# Changing a nanobody against a peptidylprolyl isomerase

Target, a peptidylprolyl isomerase: MRFFTLFSVALTSLLSTSALAAEEVKPNGLKIEVTHEVKCNRPTKNGDNIEMHYSGYLLDGTKFDASYDRGSPLTFKLGTGRVIKGWDQGLQDMCIGEKRKLTIPPSLAYGQRAVGPIPAGSTLVFDTELVAISGVPKEDL

Starting nanobody, numbered sequentially along its chain: QVQLQESGGGLVQAGGSLRLSCAASGNPSALDAAGWYRQAPGKEREFVAAIFSLDKTSYADSVKGRFTISRDNAKNTVYLQMNSLKPEDTAVYYCASIMLNYWGQGTQVTVSS

Here is the predicted structure of the unmutated complex.
Amino acid sequence: MRFFTLFSVALTSLLSTSALAAEEVKPNGLKIEVTHEVKCNRPTKNGDNIEMHYSGYLLDGTKFDASYDRGSPLTFKLGTGRVIKGWDQGLQDMCIGEKRKLTIPPSLAYGQRAVGPIPAGSTLVFDTELVAISGVPKEDL
Amino acid sequence: QVQLQESGGGLVQAGGSLRLSCAASGNPSALDAAGWYRQAPGKEREFVAAIFSLDKTSYADSVKGRFTISRDNAKNTVYLQMNSLKPEDTAVYYCASIMLNYWGQGTQVTVSS
């Protein structure tokens, strides 16, 4: 039992560093996958002004937009409806430098509205990177 | 304090042209992914045109070949060139930040037959 518990903890740590990162699927269908873990004492919270790099894809892998192609991150106030619901929910509790893959059902994205190259009823996939939180220094851990 | 300000609307005869402008202030990323939408009286707001990274554009079928979206990053401004206007193009036209959920106040376009 005691050695068994230590193996479980060690195996969990190895899985966190080797392949697929921690994944959560919320009851509303939002899927959050941490693809590059960063530890910090001051993660994102509602009301933060954050800078976010992203690449956006349709479920079939078609890229429709990327902040990297513009050379600058997107800046917005988190948790205030400035972005789709899947972002407001999926970018909580995120450390500067952390990366997440968000798979966002249409109800948390644009719903039944077509938006340029995004068809109505689209599930969207975003690779995200937290670049900065305004007024919060990056932590040296 | 992001503001999107549309201009260039007005009255024009069928077959004519207008150029709409949308200037952004308060957030340099506001028009990185930008769109034009329109709403005619008694109808739902509908998509017209969008511009994304690397000036990738998309158009509603009803305006393809007649409307052109473009961007001037130095002026933080997006344009909609509307040619061969038809009475069914009559609507309030809104500029929007696609990623940031900011909307302009709208500008009226009226196309007379």
């Amino acid at each position: 039992m005691r050695f068994f518990t230590l193996f479980s903890v060690a195996l969990t740590s190895l899985l966190s560093t080797s392949a697929l990162a921690a994944e959560e699927v919320k009851p509303n269908g939002l899927k959050i996958e941490v693809t590059h873990e960063v530890k910090c004492n001051r993660p994102t919270k509602n009301g933060d002004n954050i800078e976010m790099h992203y690449s956006g894809y349709l479920l079939d892998g078609t890229k429709f937009d990327a902040s990297y192609d513009r050379g600058s991150p997107l800046t917005f106030k988190l948790g205030t409806g400035r972005v789709i619901k899947g972002w407001d929910q999926g970018l909580q509790d995120m450390c500067i430098g952390e990366k997440r893959k968000l798979t966002i059902p249409p109800s948390l994205a644009y719903g039944q509205r077509a938006v340029g190259p995004i068809p109505a009823g689209s599930t969207l996939v975003f690779d995200t990177e937290l670049v900065a939180i305004s007024g919060v220094p990056k932590e040296d851990l | 304090q992001v503001q999107l300000q549309e201009s260039g609307g007005g009255l024009v005869q069928a077959g004519g042209s207008l150029r709409l402008s949308c200037a952004a202030s308060g957030n340099p990323s506001a028009l990185d992914a930008a769109g034009w939408y329109r709403q005619a009286p008694g109808k739902e707001r509908e998509f017209v045109a969008a511009i994304f990274s690397l000036d990738k554009t998309s158009y509603a079928d009803s305006v393809k070949g007649r409307f052109t979206i473009s961007r001037d990053n130095a002026k933080n401004t997006v344009y909609l060139q509307m040619n061969s206007l038809k009475p069914e193009d009559t609507a309030v036209y809104y500029c929007a930040s696609i990623m940031l959920n900011y909307w302009g106040q709208g500008t009226q376009v009226t196309v007379s037959s």

All structures and outcomes here are computed rather than measured, so real binding may differ.

1. The first candidate makes S53->H + I98->M in the starting nanobody, our initial baseline. In CDR2, S53 hydrogen-bonds to the target's D65, A66 and R70; in CDR3, I98 rests against target V115 and bonds through its backbone to Y110. The pair is predicted to be very harmful and is dropped. No reliable binding pose emerges, and neither change can be blamed alone.

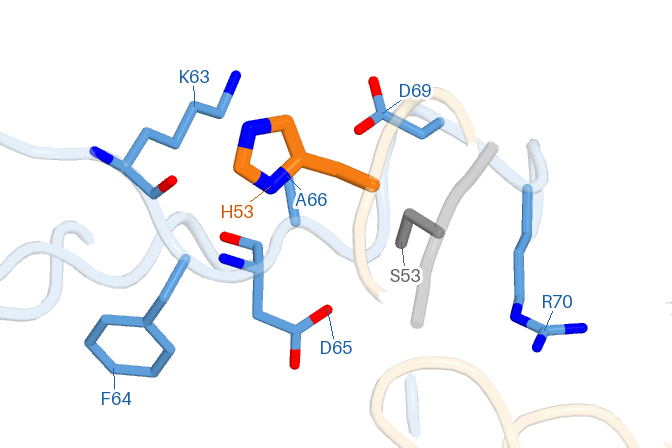
S53->H, with the old side chain gray, the new one orange, and target residues including D65, A66 and R70 blue. Throughout, dashed lines are the polar contacts of just the one model drawn; a bond that most other predictions lack is treated as absent in the text.

2. I98->K replaces the isoleucine lying against target V115. Binding is predicted to diminish sharply, so I98 stays. The nanobody cannot be placed with confidence, perhaps because a charged lysine is a poor neighbor for a nonpolar valine.

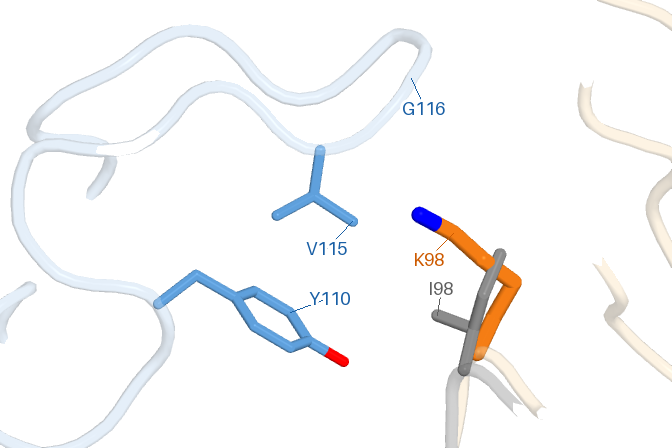
I98->K near target Y110, V115 and G116.

3. L100->W changes a CDR3 leucine that touches target L74 and F76. This is predicted to be very harmful, and the baseline stands. There is no trustworthy pose to inspect, but tryptophan may be too large: a hydrophobic patch selects for shape as well as chemistry.

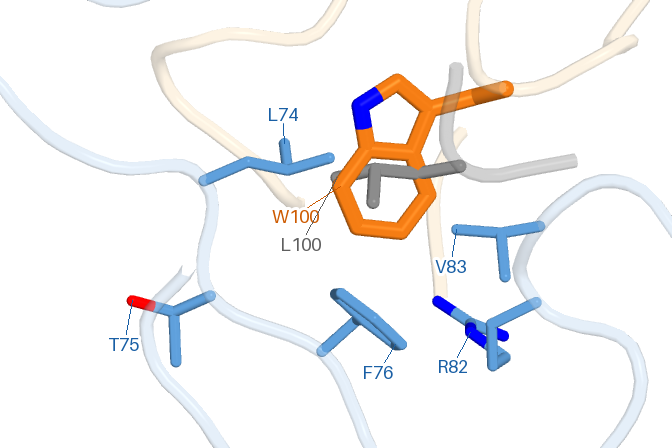
L100->W near target L74, F76 and R82.

4. F52->Y adds a hydroxyl to a CDR2 ring that sits against target D65 and P117. It is predicted to diminish binding greatly and is discarded. The pose shifts, with tyrosine bonding to target R70 and touching L74, while the nanobody's S53 loses two hydrogen bonds and its S29 leaves target L74. Satisfying the hydroxyl may come at the expense of existing contacts.

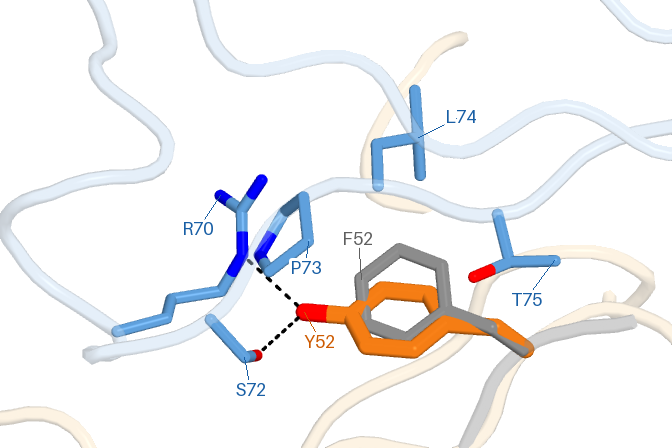
F52->Y, with the old binder overlaid on the new pose, near target R70 and L74.

5. Y102->S shrinks a CDR3 residue that leans on target R82. The change is predicted to be harmless, but brings no gain and is not kept. Serine finds no lasting partner, and nearby CDR3 contacts are both gained and lost. The ring appears dispensable.

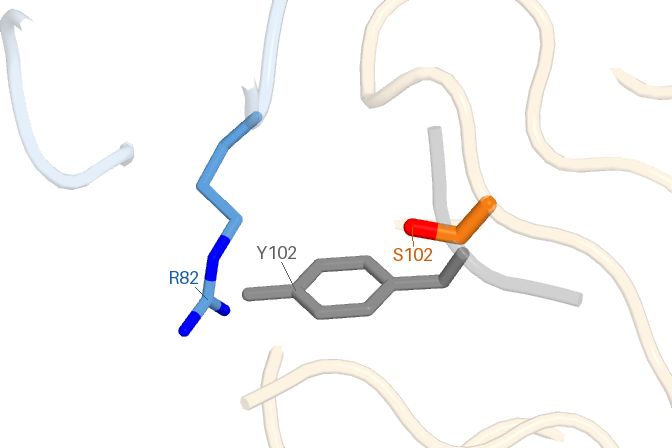
Y102->S beside target R82.

6. M99->I alters the CDR3 methionine nestled among target Y54, L74, W87 and F126. It is predicted to be harmful, so M99 remains. Isoleucine still touches L74 and W87 but misses Y54 and F126. Its shorter, branched chain probably cannot reach as far into this aromatic pocket.

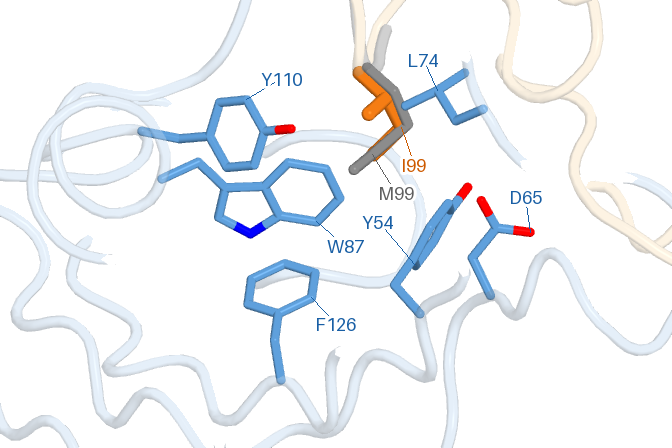
M99->I among target Y54, L74, W87 and F126.

7. N101->W replaces a CDR3 asparagine that hydrogen-bonds to the backbone of target G81 and R82. Binding is predicted to diminish, and the change is dropped. Tryptophan settles against target I84 and Y110, but those bonds disappear, as does the one from nanobody S53 to target R70. The added packing apparently does not repay the loss.

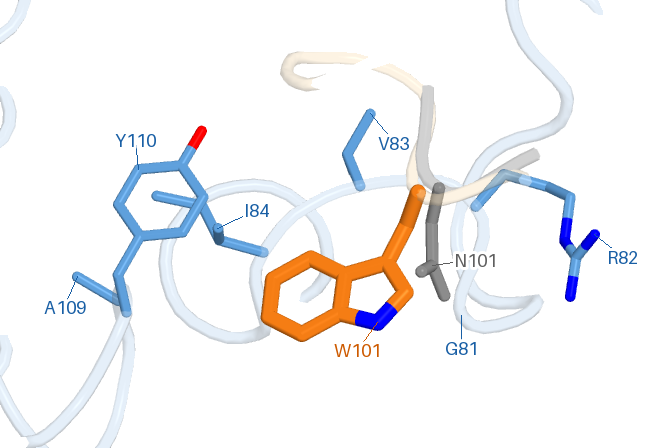
N101->W near target G81, R82, I84 and Y110.

8. S53->D + S58->N changes two CDR2 serines, the first bonded to target D65, A66 and R70, the second touching target G116. Together they are predicted to be very harmful, and neither is kept. No dependable pose results. Aspartate could be repelled by target D65 and D69, though its effect cannot be separated from the asparagine's.

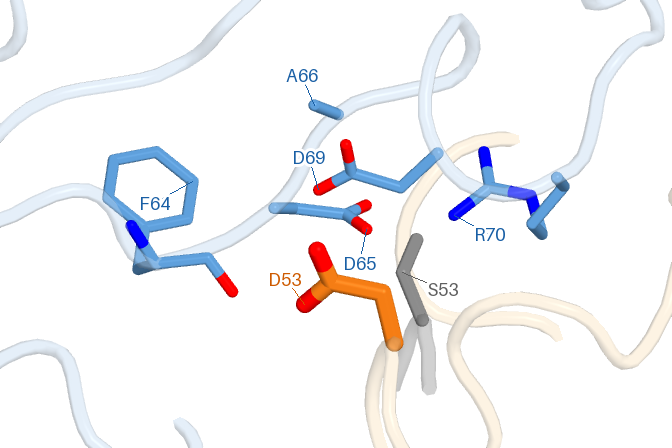
S53->D near target D65, D69 and R70.

9. S29->Q lengthens a CDR1 residue that bonds to the backbone of target P73 and touches L74. It is predicted to boost binding greatly and becomes the baseline. Glutamine keeps both contacts and also bonds to the backbone of target T75, which nanobody N27 releases. Elsewhere, nanobody F47 and L100 gain packing, S53 trades its bond to target R70 for packing, and M99 loses touch with target L74. The longer reach likely lets one residue hold more of the target's exposed backbone.

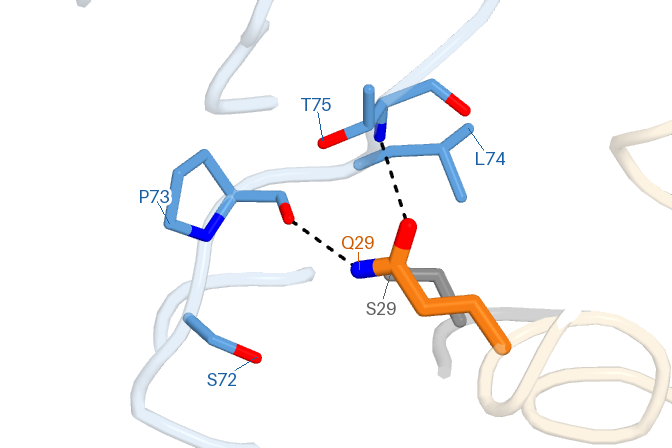
S29->Q alongside target P73, L74 and T75.

10. N101->E changes a residue that now lies against target R82 and bonds to it backbone to backbone. This is predicted to be harmless, without benefit, so N101 stays. Glutamate preserves that backbone pairing and adds contact with target V83, while nanobody L100 loses its packing against R82. Comparison with tryptophan suggests that this position tolerates side chains that leave the pairing intact.

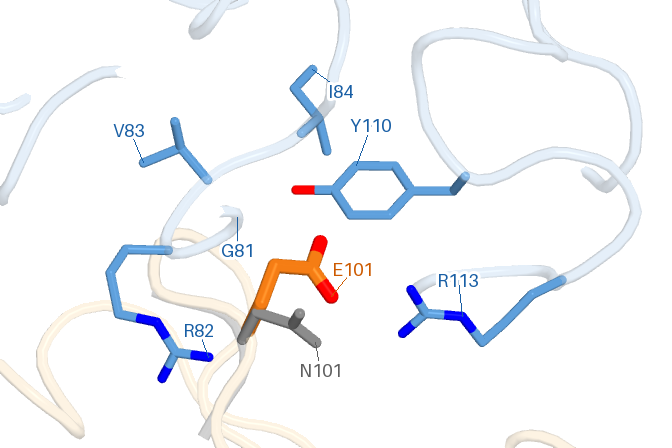
N101->E near target G81, R82 and V83.

11. K56->R swaps a CDR2 lysine that only grazes target K63 and F64. The change is predicted to be helpful and joins Q29 in the baseline. Arginine packs against both residues and forms a salt bridge with target D69, to which nanobody S53 also gains a hydrogen bond. Reaching this acidic partner plausibly outweighs sitting close to the positive charge of K63.

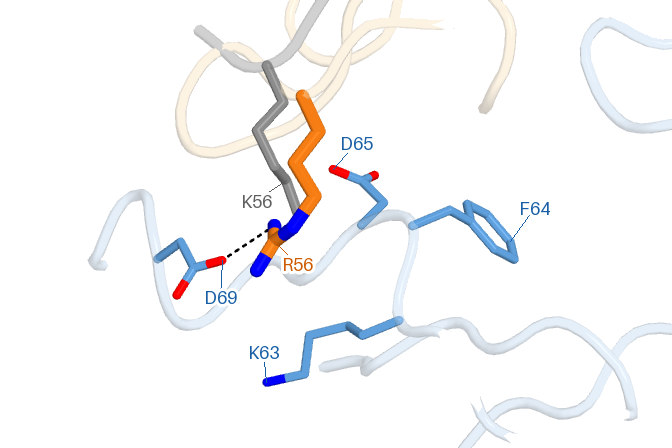
K56->R near target K63, F64 and D69.

12. P28->T replaces a CDR1 proline that makes no consistent contact with the target. Predicted binding is essentially unchanged, and the baseline holds. Threonine finds no partner either, which probably explains the indifference.

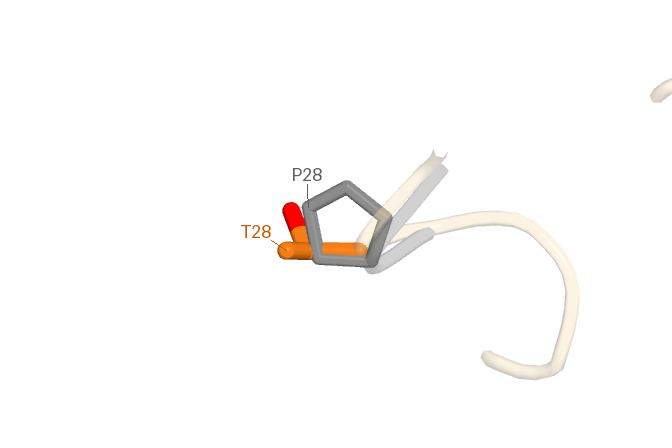
P28->T, with no target residue close enough to draw.

13. F52->L removes the ring that now touches target F64, D65 and P117. The candidate is predicted to be harmless but no better, and is set aside. Leucine keeps D65 and P117 and loses F64, suggesting that a nonpolar side chain suffices here without being aromatic.

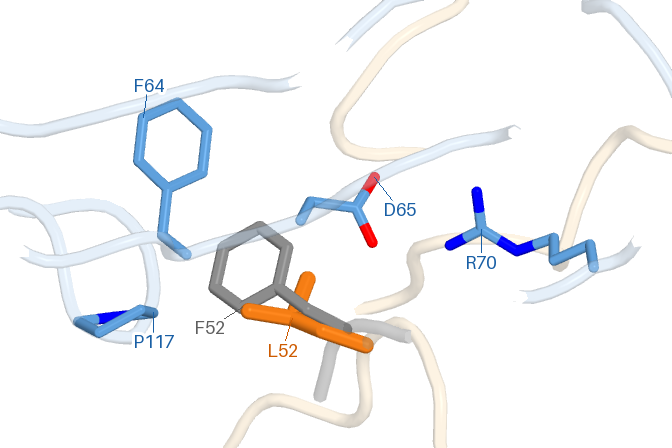
F52->L near target F64, D65 and P117.

14. D32->H + R56->K changes a CDR1 aspartate lying against target R70 and reverts the arginine paired with target D69. Binding is predicted to diminish steeply, so both are rejected. Histidine touches target S67 and R70, while lysine merely brushes K63 and makes no salt bridge. Nanobody L100 also loses its hold on target R82, and nanobody R71 comes close to the like-charged target R70. Poorer charge matching is a likely cause, though each change's share is unknown.

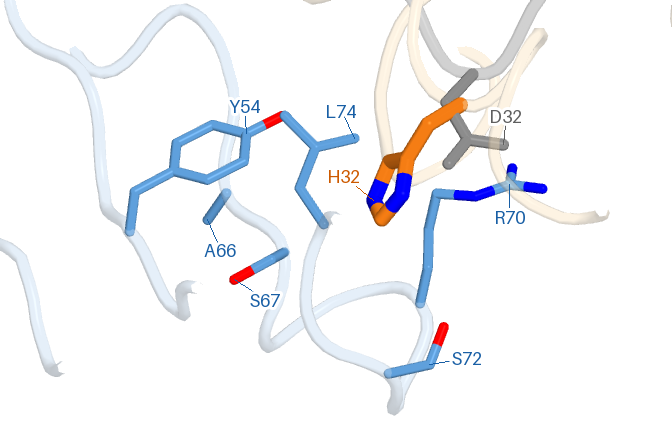
D32->H near target S67 and R70.

15. S53->K replaces the serine now bonded to target D65, A66 and D69. It is predicted to be very harmful, and serine stays. No convincing pose is found, even though acidic neighbors might seem to invite a lysine. Candidates carrying histidine or aspartate here also fare badly, so small size may matter more than charge.

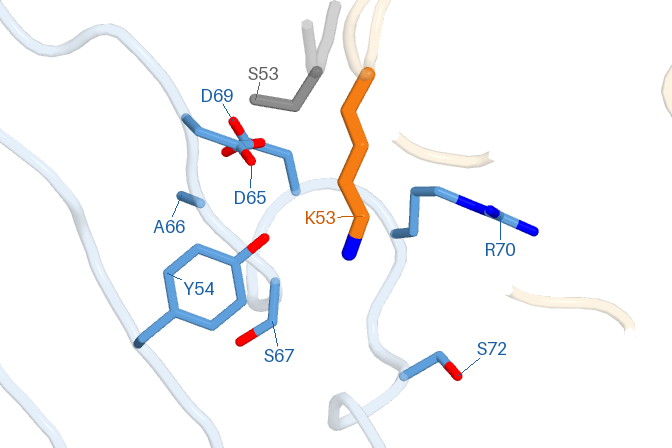
S53->K near target D65, A66, D69 and R70.

16. P28->T + F52->M changes the proline that lacks a steady partner and the phenylalanine touching target F64, D65 and P117. The pair is predicted to boost binding and becomes the baseline. Threonine still makes no stable contact, and methionine touches D65 and P117. Since P28->T alone is neutral, the gain probably involves methionine, by itself or with threonine. The contacts do not explain it, as leucine makes the same ones.

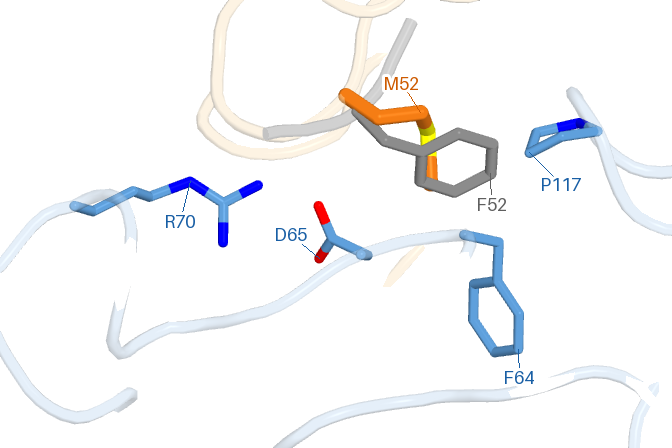
F52->M near target F64, D65 and P117.

The best design carries P28->T + S29->Q + F52->M + K56->R, which together are predicted to boost binding greatly over the start, with a confidently modelled interface.

Final nanobody: QVQLQESGGGLVQAGGSLRLSCAASGNTQALDAAGWYRQAPGKEREFVAAIMSLDRTSYADSVKGRFTISRDNAKNTVYLQMNSLKPEDTAVYYCASIMLNYWGQGTQVTVSS

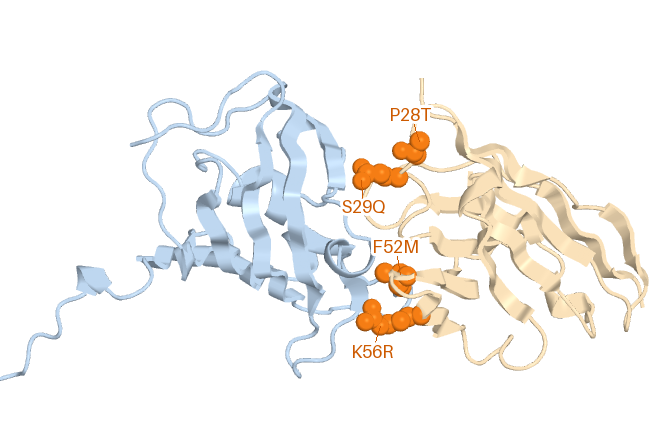
The final complex, with the target pale blue, the nanobody pale orange and the changed side chains as orange spheres.

For this target, the predictions favor a CDR3 with well-fitted nonpolar side chains: I98 against target V115, a long, flexible M99 among target Y54, W87 and F126, and L100 against target L74. Nanobody position 101 should preserve its backbone pairing with target R82, as asparagine and glutamate do, while position 102 can spare its ring.

In CDR2, they favor a small serine at 53 bonding to target D65, A66 and D69, arginine at 56 pairing with target D69, and a nonpolar residue such as methionine at 52. In CDR1, they favor glutamine at 29 to reach the backbone of target P73 and T75, with aspartate retained at 32 beside target R70. They argue against tyrosine at nanobody position 52, larger residues at 53, lysine at 98, isoleucine at 99, and tryptophan at 100 or 101.